The starting design is a 93-residue minibinder that lays a β-sheet against its target, a GH18 domain-containing protein from Lentisphaerota.

Target sequence: MEKDSRFWVWGYVLDQVPGQAFFVPGVTSCSLETGAEYLKCDSVFWMNPLHTQDAITEWQIERLQGFQRVVAGLTHIETNGPGLGGWRLEYYESAMKIARLSLKYKNLQGVIIDDFRAPTGPSRYMIDDELKQIYCDMKAINPALKLYLVYYHSAQHPDSLLSCRDYFDGITLWCWCSTDYFWNALYGDEIRILRENYPDKELIQGQFIHAYGDGDRPQPMEQLVNQCSKISAQLEGKKLDGWCALQTGWFSFQNHREQVEYVKNYWDWYRNTHTVLQEQD

Starting binder sequence: DSLVYVELFIFKGGRVNETDMIITESELVELLEEKEELVSPDIKVFASVHNIETKEEISVMMEMLEDGSISIELYDPNTGEVTYLDSPSEVFQ

In silico complex, binder last:
């Protein structure tokens, strides 16, 4: 039977070196494959570990062979990182490397550009022709591969990707702030407009387990609960195609246990009670 | 003096701190004037501004250029047009 693959986790394949996951302290961080298994996900966004230039390696891919879809991050971020210009060349070469590896590793099904055109991100100035070349050349190697973009609700506008819509297959959607005004007053309209603008694209809502931008703490439970309600409503309404938990590095932390268990139980409940979607298949 | 929903990002090194607020346009100008003092080679300030009544959006980026001057970019996210300002007081003019 076909599995419900709409549920994703985001993370890093860890090898016991401290600080490899984005701003997660120590060696107690949970590796991507372990977190994905815990939340019963068949789909993962696989990010490059910090503090290494050999971010795309076969040993990491081999640890991810238990999952149906692996989508690889193209951004090579160093904590003391270079200027914006250097990241554009790494995107193309990284995408071609993933495309070649996808001929050997069949579950390696796509690439993702983190913080795409975000105001201070490394891809801030990526023009449409650069994205086009990455997309087209990647597909020439393996036409089954998909390209995803990271989009921030509060930093970007739903119209901002129209000029390049031929050069991506999906959008992951993020909001650093957890506040009730955005989620209660703005979110529903933004998702509606995004679906209208990009009817043929996969839309995946991201959710932070750790509130990096809102106090650098575990996501406050009241806000997490509200986010789950809002996201599930859009998924049930078919305005979204997926839901992603960011990020597995926090799953082993005592202070994040309540957040992780809530999401796990919510996703178990959602998958068990929404059999109408399975009947439509 | 219209109300705006503002998400303010302060980027420092590889970290981001985001806060949000509902304030007046005049209060936003004062806030941006205050945050301009933080701008440095490794600190950038970005504000996403959503007018609660009209639903119109703008963005403001403040960053230090190589010559030590501060660039203030007013961005229309619908069109991609950029206007360079001399000060935050010009945001709503």
């Amino acid at each position: 039977m076909e599995k419900d693959s709409r549920f994703w986790v985001w993370g890093y394949v860890l090898d016991q070196v401290p600080g490899q996951a984005f701003f997660v302290p120590g060696v107690t961080s949970c590796s991507l494959e372990t977190g994905a298994e815990y939340l019963k996900c068949d789909s993962v966004f696989w990010m490059n570990p910090l503090h290494t230039q050999d971010a795309i390696t076969e040993w990491q891919i081999e640890r991810l062979q238990g999952f149906q879809r692996v989508v690889a991050g193209l951004t090579h971020i160093e904590t003391n990182g270079p200027g914006l210009g250097g990241w554009r060349l790494e995107y193309y070469e990284s995408a071609m490397k993933i495309a070649r590896l996808s001929l050997k590793y069949k579950n390696l099904q796509g690439v993702i550009i983190d913080d795409f055109r975000a105001p201070t991100g490394p891809s801030r100035y990526m023009i449409d022709d650069e994205l086009k070349q990455i997309y087209c050349d990647m597909k020439a190697i393996n036409p089954a591969l998909k390209l995803y973009l990271v989009y921030y609700h509060s930093a970007q506008h739903p119209d901002s990707l129209l000029s390049c819509r031929d050069y991506f297959d999906g959008i992951t959607l993020w909001c650093w702030c957890s506040t009730d005004y955005f989620w209660n007053a703005l979110y529903g309209d933004e998702i509606r407009i995004l679906r209208e603008n990009y009817p043929d694209k996969e839309l995946i809502q991201g959710q932070f387990i750790h509130a990096y931008g809102d106090g650098d703490r575990p996501q406050p439970m009241e806000q997490l609960v509200n986010q789950c309600s809002k996201i599930s409503a859009q998924l049930e309404g078919k305005k979204l195609d997926g839901w992603c938990a960011l990020q597995t590095g926090w799953f082993s932390f005592q202070n994040h246990r309540e957040q992780v268990e809530y999401v796990k139980n919510y996703w178990d409940w959602y998958r068990n009670t929404h059999t109408v979607l399975q009947e439509q298949d | 003096d219209s109300l705006v929903y503002v998400e303010l990002f302060i980027f420092k090194g590889g970290r981001v701190n985001e806060t949000d607020m509902i304030i007046t346009e005049s209060e936003l100008v004062e806030l941006l004037e205050e945050k301009e003092e933080l701008v440095s080679p490794d600190i950038k300030v970005f504000a996403s501004v959503h007018n609660i009544e009209t639903k119109e959006e703008i963005s403001v980026m403040m960053e230090m250029l190589e010559d030590g001057s501060i660039s203030i970019e007013l961005y229309d996210p619908n069109t991609g047009e950029v206007t360079y300002l001399d000060s935050p007081s010009e945001v709503f003019q």

The structures and binding effects described here are computed, not measured, and may be mistaken.

On strands 1 and 2, binder F9 and V16 meet target W176, while binder Y5 and I22 rest against target Y181. The backbone of binder E18 hydrogen-bonds to that of target G213, and binder R15 forms a salt bridge with target D216. Binder E7 and S48 hydrogen-bond to target S154. Farther across the sheet, binder F46 and M61 cover target P119, binder E63 and E73 pair with target R124, and a binder loop reaches target H157. This design is the current lead at the outset.

## Mutant 1: N78R

The loop substitution N78R is predicted to bind much more tightly. Asparagine lies against target H157 and hydrogen-bonds to it. Arginine keeps the packing but trades the hydrogen bond for a salt bridge with target D159. Its length and positive charge probably suit it to reaching this acidic neighbour. The mutant becomes the current lead.

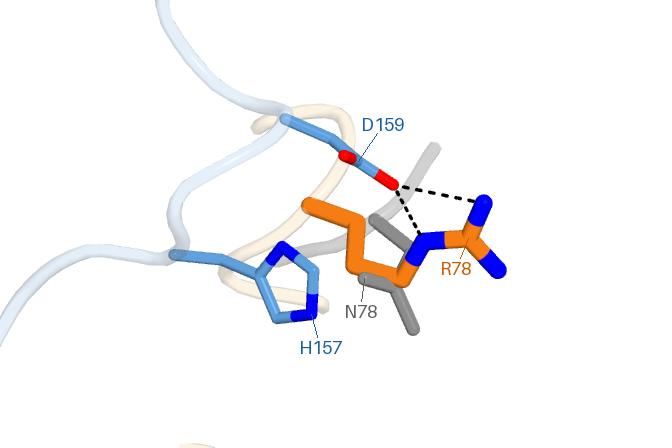
N78R, with the old side chain in gray, the new one in orange, and target H157 and D159 in blue. Dashes in these pictures mark polar contacts in a single prediction; a bond that most other predictions lack is treated as absent in the text.

## Mutant 2: E18V

With E18V on strand 2, computed binding goes up. The backbone hydrogen bond to target G213 survives, and packing shifts from target C177 to G213. Elsewhere, binder E7 gains a hydrogen bond to target H153. Valine favors β-strands and may steady the backbone pairing. E18V is carried forward.

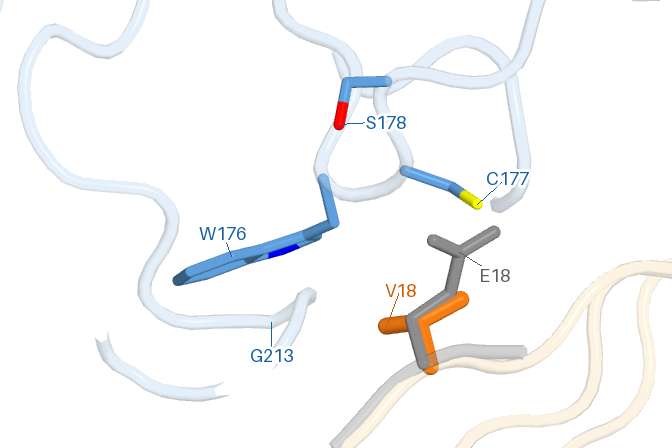
E18V beside target W176, C177, S178 and G213.

## Mutant 3: R15V and V18Y

Together, R15V and V18Y are predicted to be severely damaging. Valine at 15 loses both the packing against target F23 and the salt bridge to target D216. Tyrosine at 18 retains the backbone bond to target G213 and adds contact with C177. Losing the arginine seems the likelier cause, but neither substitution is tested alone.

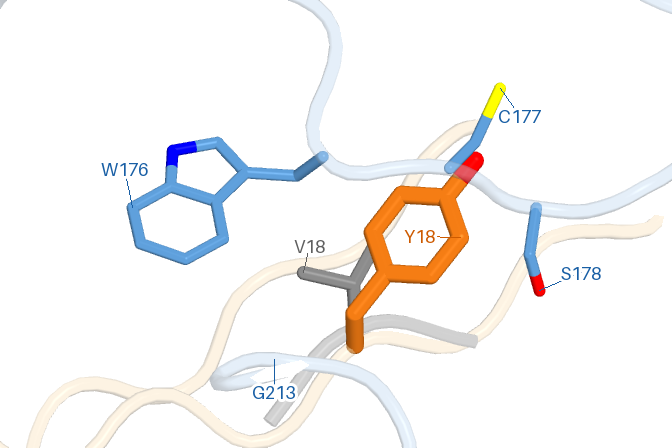
V18Y beside target W176, C177, S178 and G213.

## Mutant 4: M61F

M61F, on strand 4, is predicted to be tolerated, with no clear gain. In the current lead, methionine contacts target P119, whereas the phenyl ring also reaches T120 and R124. Binder E7 meanwhile loses its hydrogen bond to target H153. The broader packing brings no net advantage here, and methionine stays.

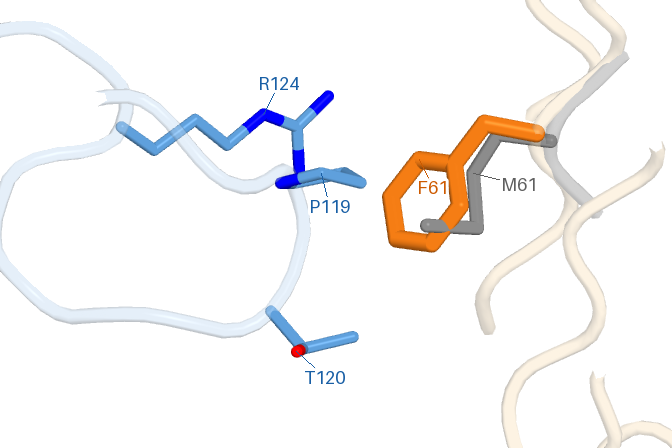
M61F near target P119, T120 and R124.

## Mutant 5: S59R

Computed binding is essentially unchanged by S59R on strand 4. Serine only grazes target S154; arginine lies against it and hydrogen-bonds to the backbone of target H153, S154 and Q156. The cost of ordering and desolvating a long, charged side chain may cancel these gains. The current lead stands.

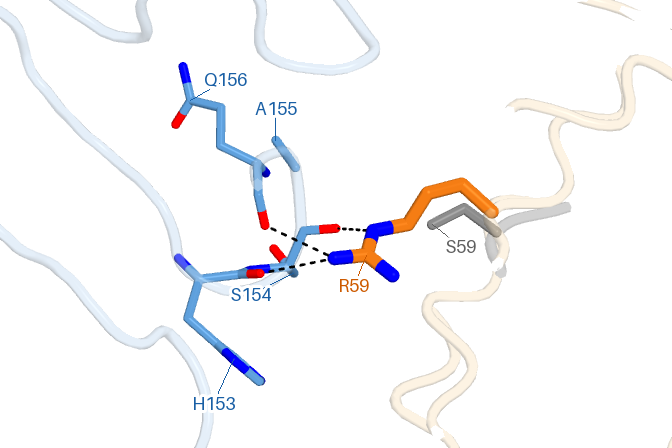
S59R with target H153, S154, A155 and Q156.

## Mutant 6: S59H

The S59H mutant is predicted to bind more weakly. Histidine hydrogen-bonds to the backbone of target S154 and touches A155, but binder E7 loses its bond to target H153 and binder P77 leaves target Q156. The rigid ring may fit less easily than serine or flexible arginine, although the contacts do not establish this.

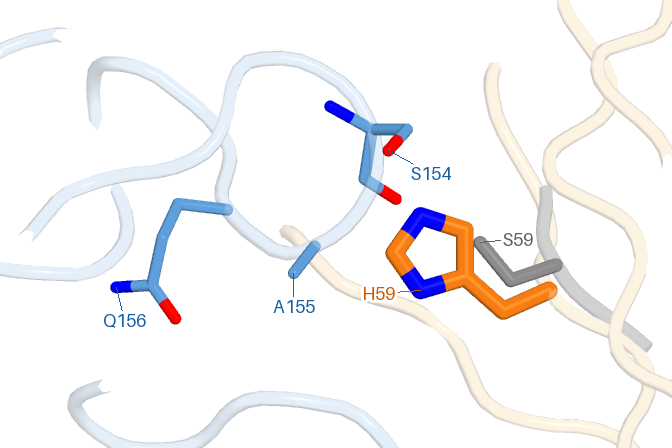
S59H with target S154, A155 and Q156.

## Mutant 7: F9T

On strand 1, F9T sends computed binding down. Phenylalanine sits against target S154 and W176, while threonine makes no lasting contact with the target. Threonine suits a β-strand, but it is probably too small to replace the nonpolar surface that the ring offers the tryptophan. F9 is retained.

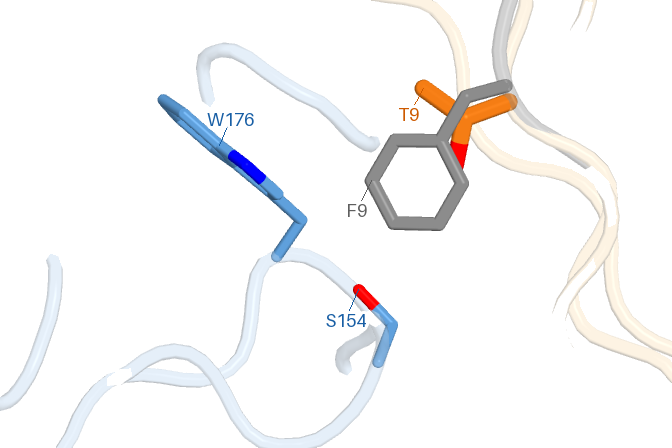
F9T opposite target S154 and W176.

## Mutant 8: S59R and M61F

Combining S59R with M61F leaves predicted binding about where it is in the current lead. Arginine again bonds to the target backbone around S154, and phenylalanine again spans target P119, T120 and R124. Each reproduces its individual contacts with no sign of cooperation, and the pair is set aside.

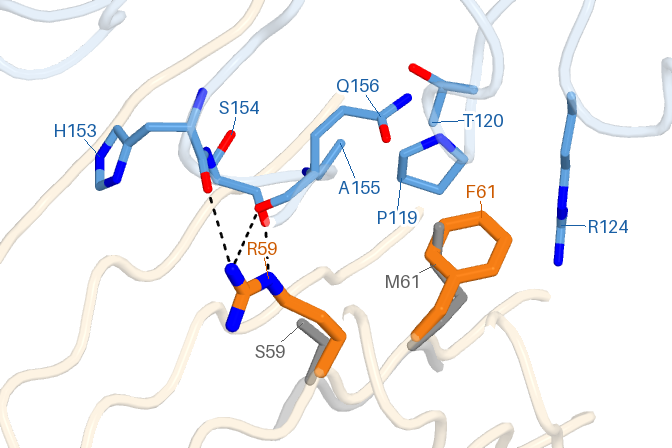
M61F and S59R with target P119, T120, R124 and H153 through Q156.

## Mutant 9: E7L

E7L, on strand 1, is predicted to bind far more weakly. Leucine touches target S154 and C177 but cannot make glutamate's hydrogen bond to target H153. Binder F9 and S48 also lose their packing against target S154. This suggests that the site needs a polar partner, which may help seat the neighbouring side chains too.

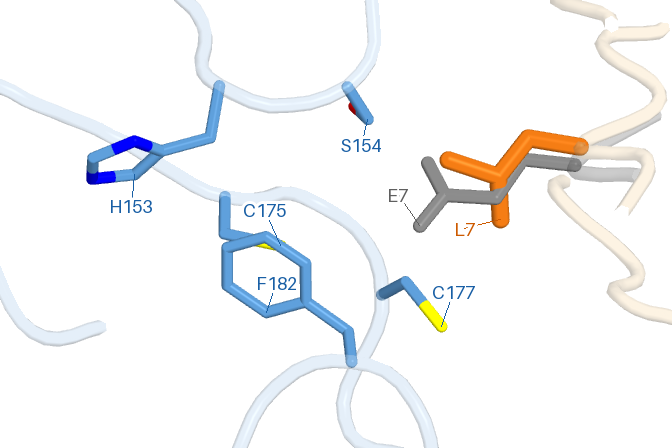
E7L among target H153, S154, C175, C177 and F182.

## Mutant 10: E57A

Computed binding goes down with E57A on strand 4. Glutamate only skims target Q156 and H157, and alanine has no persistent contact. Binder E7, S48 and P77 also lose interactions with target H153, S154 and Q156, respectively. A residue with little direct contact may therefore still support the surrounding interface.

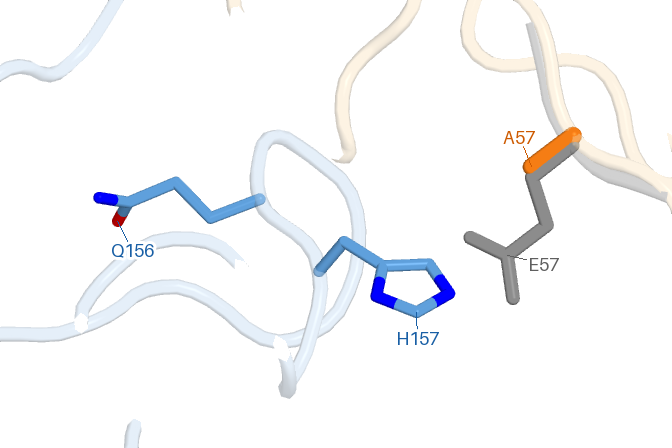
E57A near target Q156 and H157.

## Mutant 11: E73F and R78Q

The pair E73F and R78Q is predicted to be damaging. On strand 5, phenylalanine gives up the salt bridge to target R124 and finds no replacement contact. Glutamine at 78 stays against target H157 and hydrogen-bonds to D159, but lacks arginine's charge. Either loss of charge could contribute, and this mutant cannot separate them.

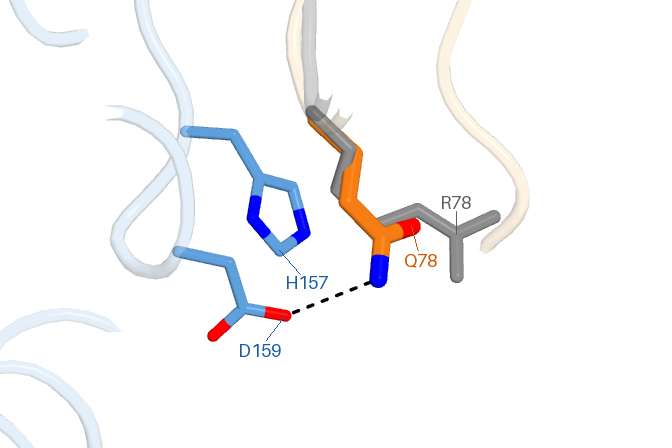
R78Q beside target H157 and D159.

## Mutant 12: M61F and Y75I

With M61F and Y75I, the binder is predicted to bind more tightly. Phenylalanine once more extends the packing from target P119 to T120 and R124. Position 75, on strand 5, stays peripheral: tyrosine brushes target A155, and isoleucine brushes target R124.

Because M61F alone is neutral, Y75I appears to matter, either by itself or in combination. The smaller isoleucine might leave room for the new ring, but the contacts do not show this. Both substitutions enter the current lead.

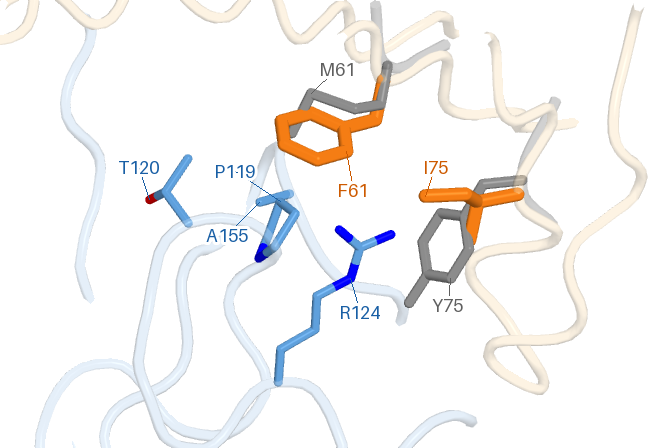
M61F and Y75I with target P119, T120, R124 and A155.

## Mutant 13: F61S

F61S lowers computed binding. In place of the ring's packing across target P119, T120 and R124, serine makes only a glancing contact with R124. This target loop seems to prefer a large nonpolar partner such as phenylalanine or methionine, and F61 stays.

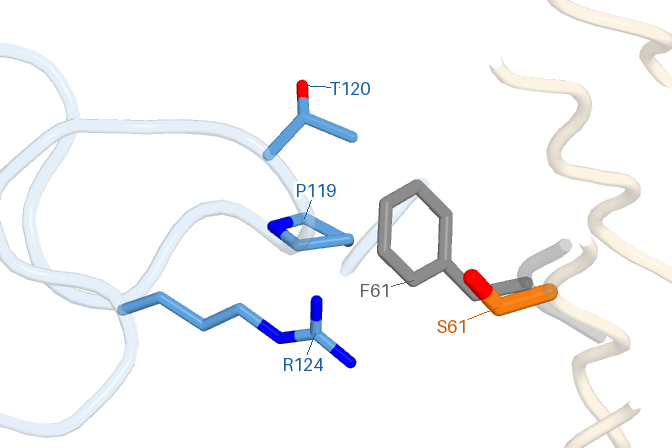
F61S near target P119, T120 and R124.

## Mutant 14: S59L

S59L is predicted to be tolerated, without improving on the current lead. Leucine settles against target A155, which serine scarcely reaches. Binder I75 gains contact with target P119 and binder R78 hydrogen-bonds to target H157, while binder F61 loses target R124. These shifts apparently balance, and serine is kept.

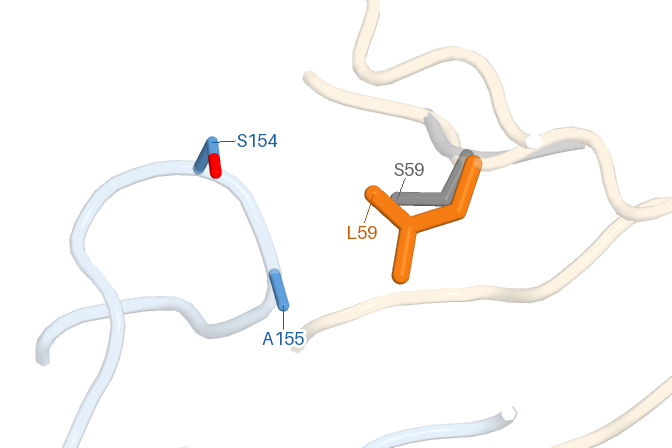
S59L beside target S154 and A155.

## Mutant 15: E63D

Computed binding holds steady with E63D on strand 4. Although E63 pairs with target R124 in the starting design, it hardly reaches that residue in the current lead. The shorter aspartate loses contact, but there is probably little to lose. The substitution is not adopted.

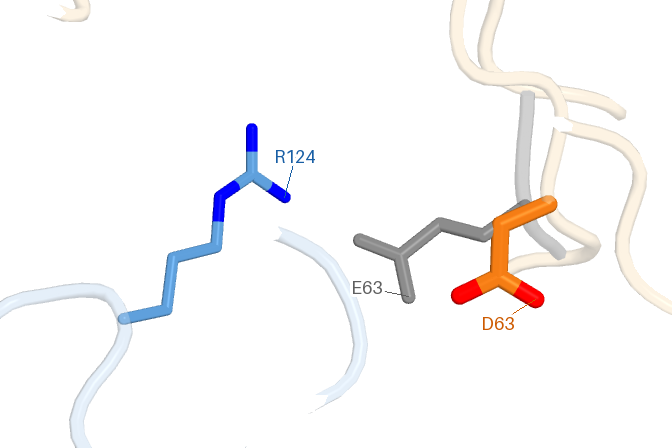
E63D near target R124.

## The final design and what the target favors

The best design overall is mutant 12, which carries E18V, M61F, Y75I and N78R. It is predicted to bind much more tightly than the starting design, and its interface is modelled with confidence.

Final binder sequence: DSLVYVELFIFKGGRVNVTDMIITESELVELLEEKEELVSPDIKVFASVHNIETKEEISVFMEMLEDGSISIELIDPRTGEVTYLDSPSEVFQ

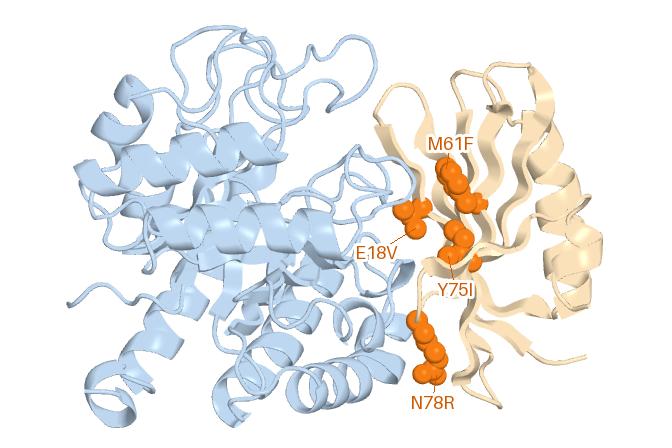
The final complex, with the target in pale blue, the binder in pale orange, and side chains that differ from the start as orange spheres.

The predictions favor a sheet that presents large nonpolar side chains to the target's loops: an aromatic ring at binder position 9 for target W176, and phenylalanine at 61, accompanied by isoleucine at 75, for the region around target P119. At binder position 18, they favor valine over glutamate, with the backbone paired to target G213.

Around this packing, the predictions favor matched polar groups. These are glutamate at binder position 7 for target H153 and S154, arginine at 78 for target H157 and D159, and glutamate at 57 beside target H157. Binder R15 and E73, paired with target D216 and R124, also appear worth keeping, though that evidence comes from double mutants.

Binder position 59 accepts serine, arginine or leucine, and position 63 accepts either acidic residue, with little predicted difference. The changes to avoid are those that lower computed binding: small polar side chains at 9 or 61, alanine at 57, histidine at 59 and, above all, nonpolar leucine in place of the hydrogen-bonding glutamate at 7.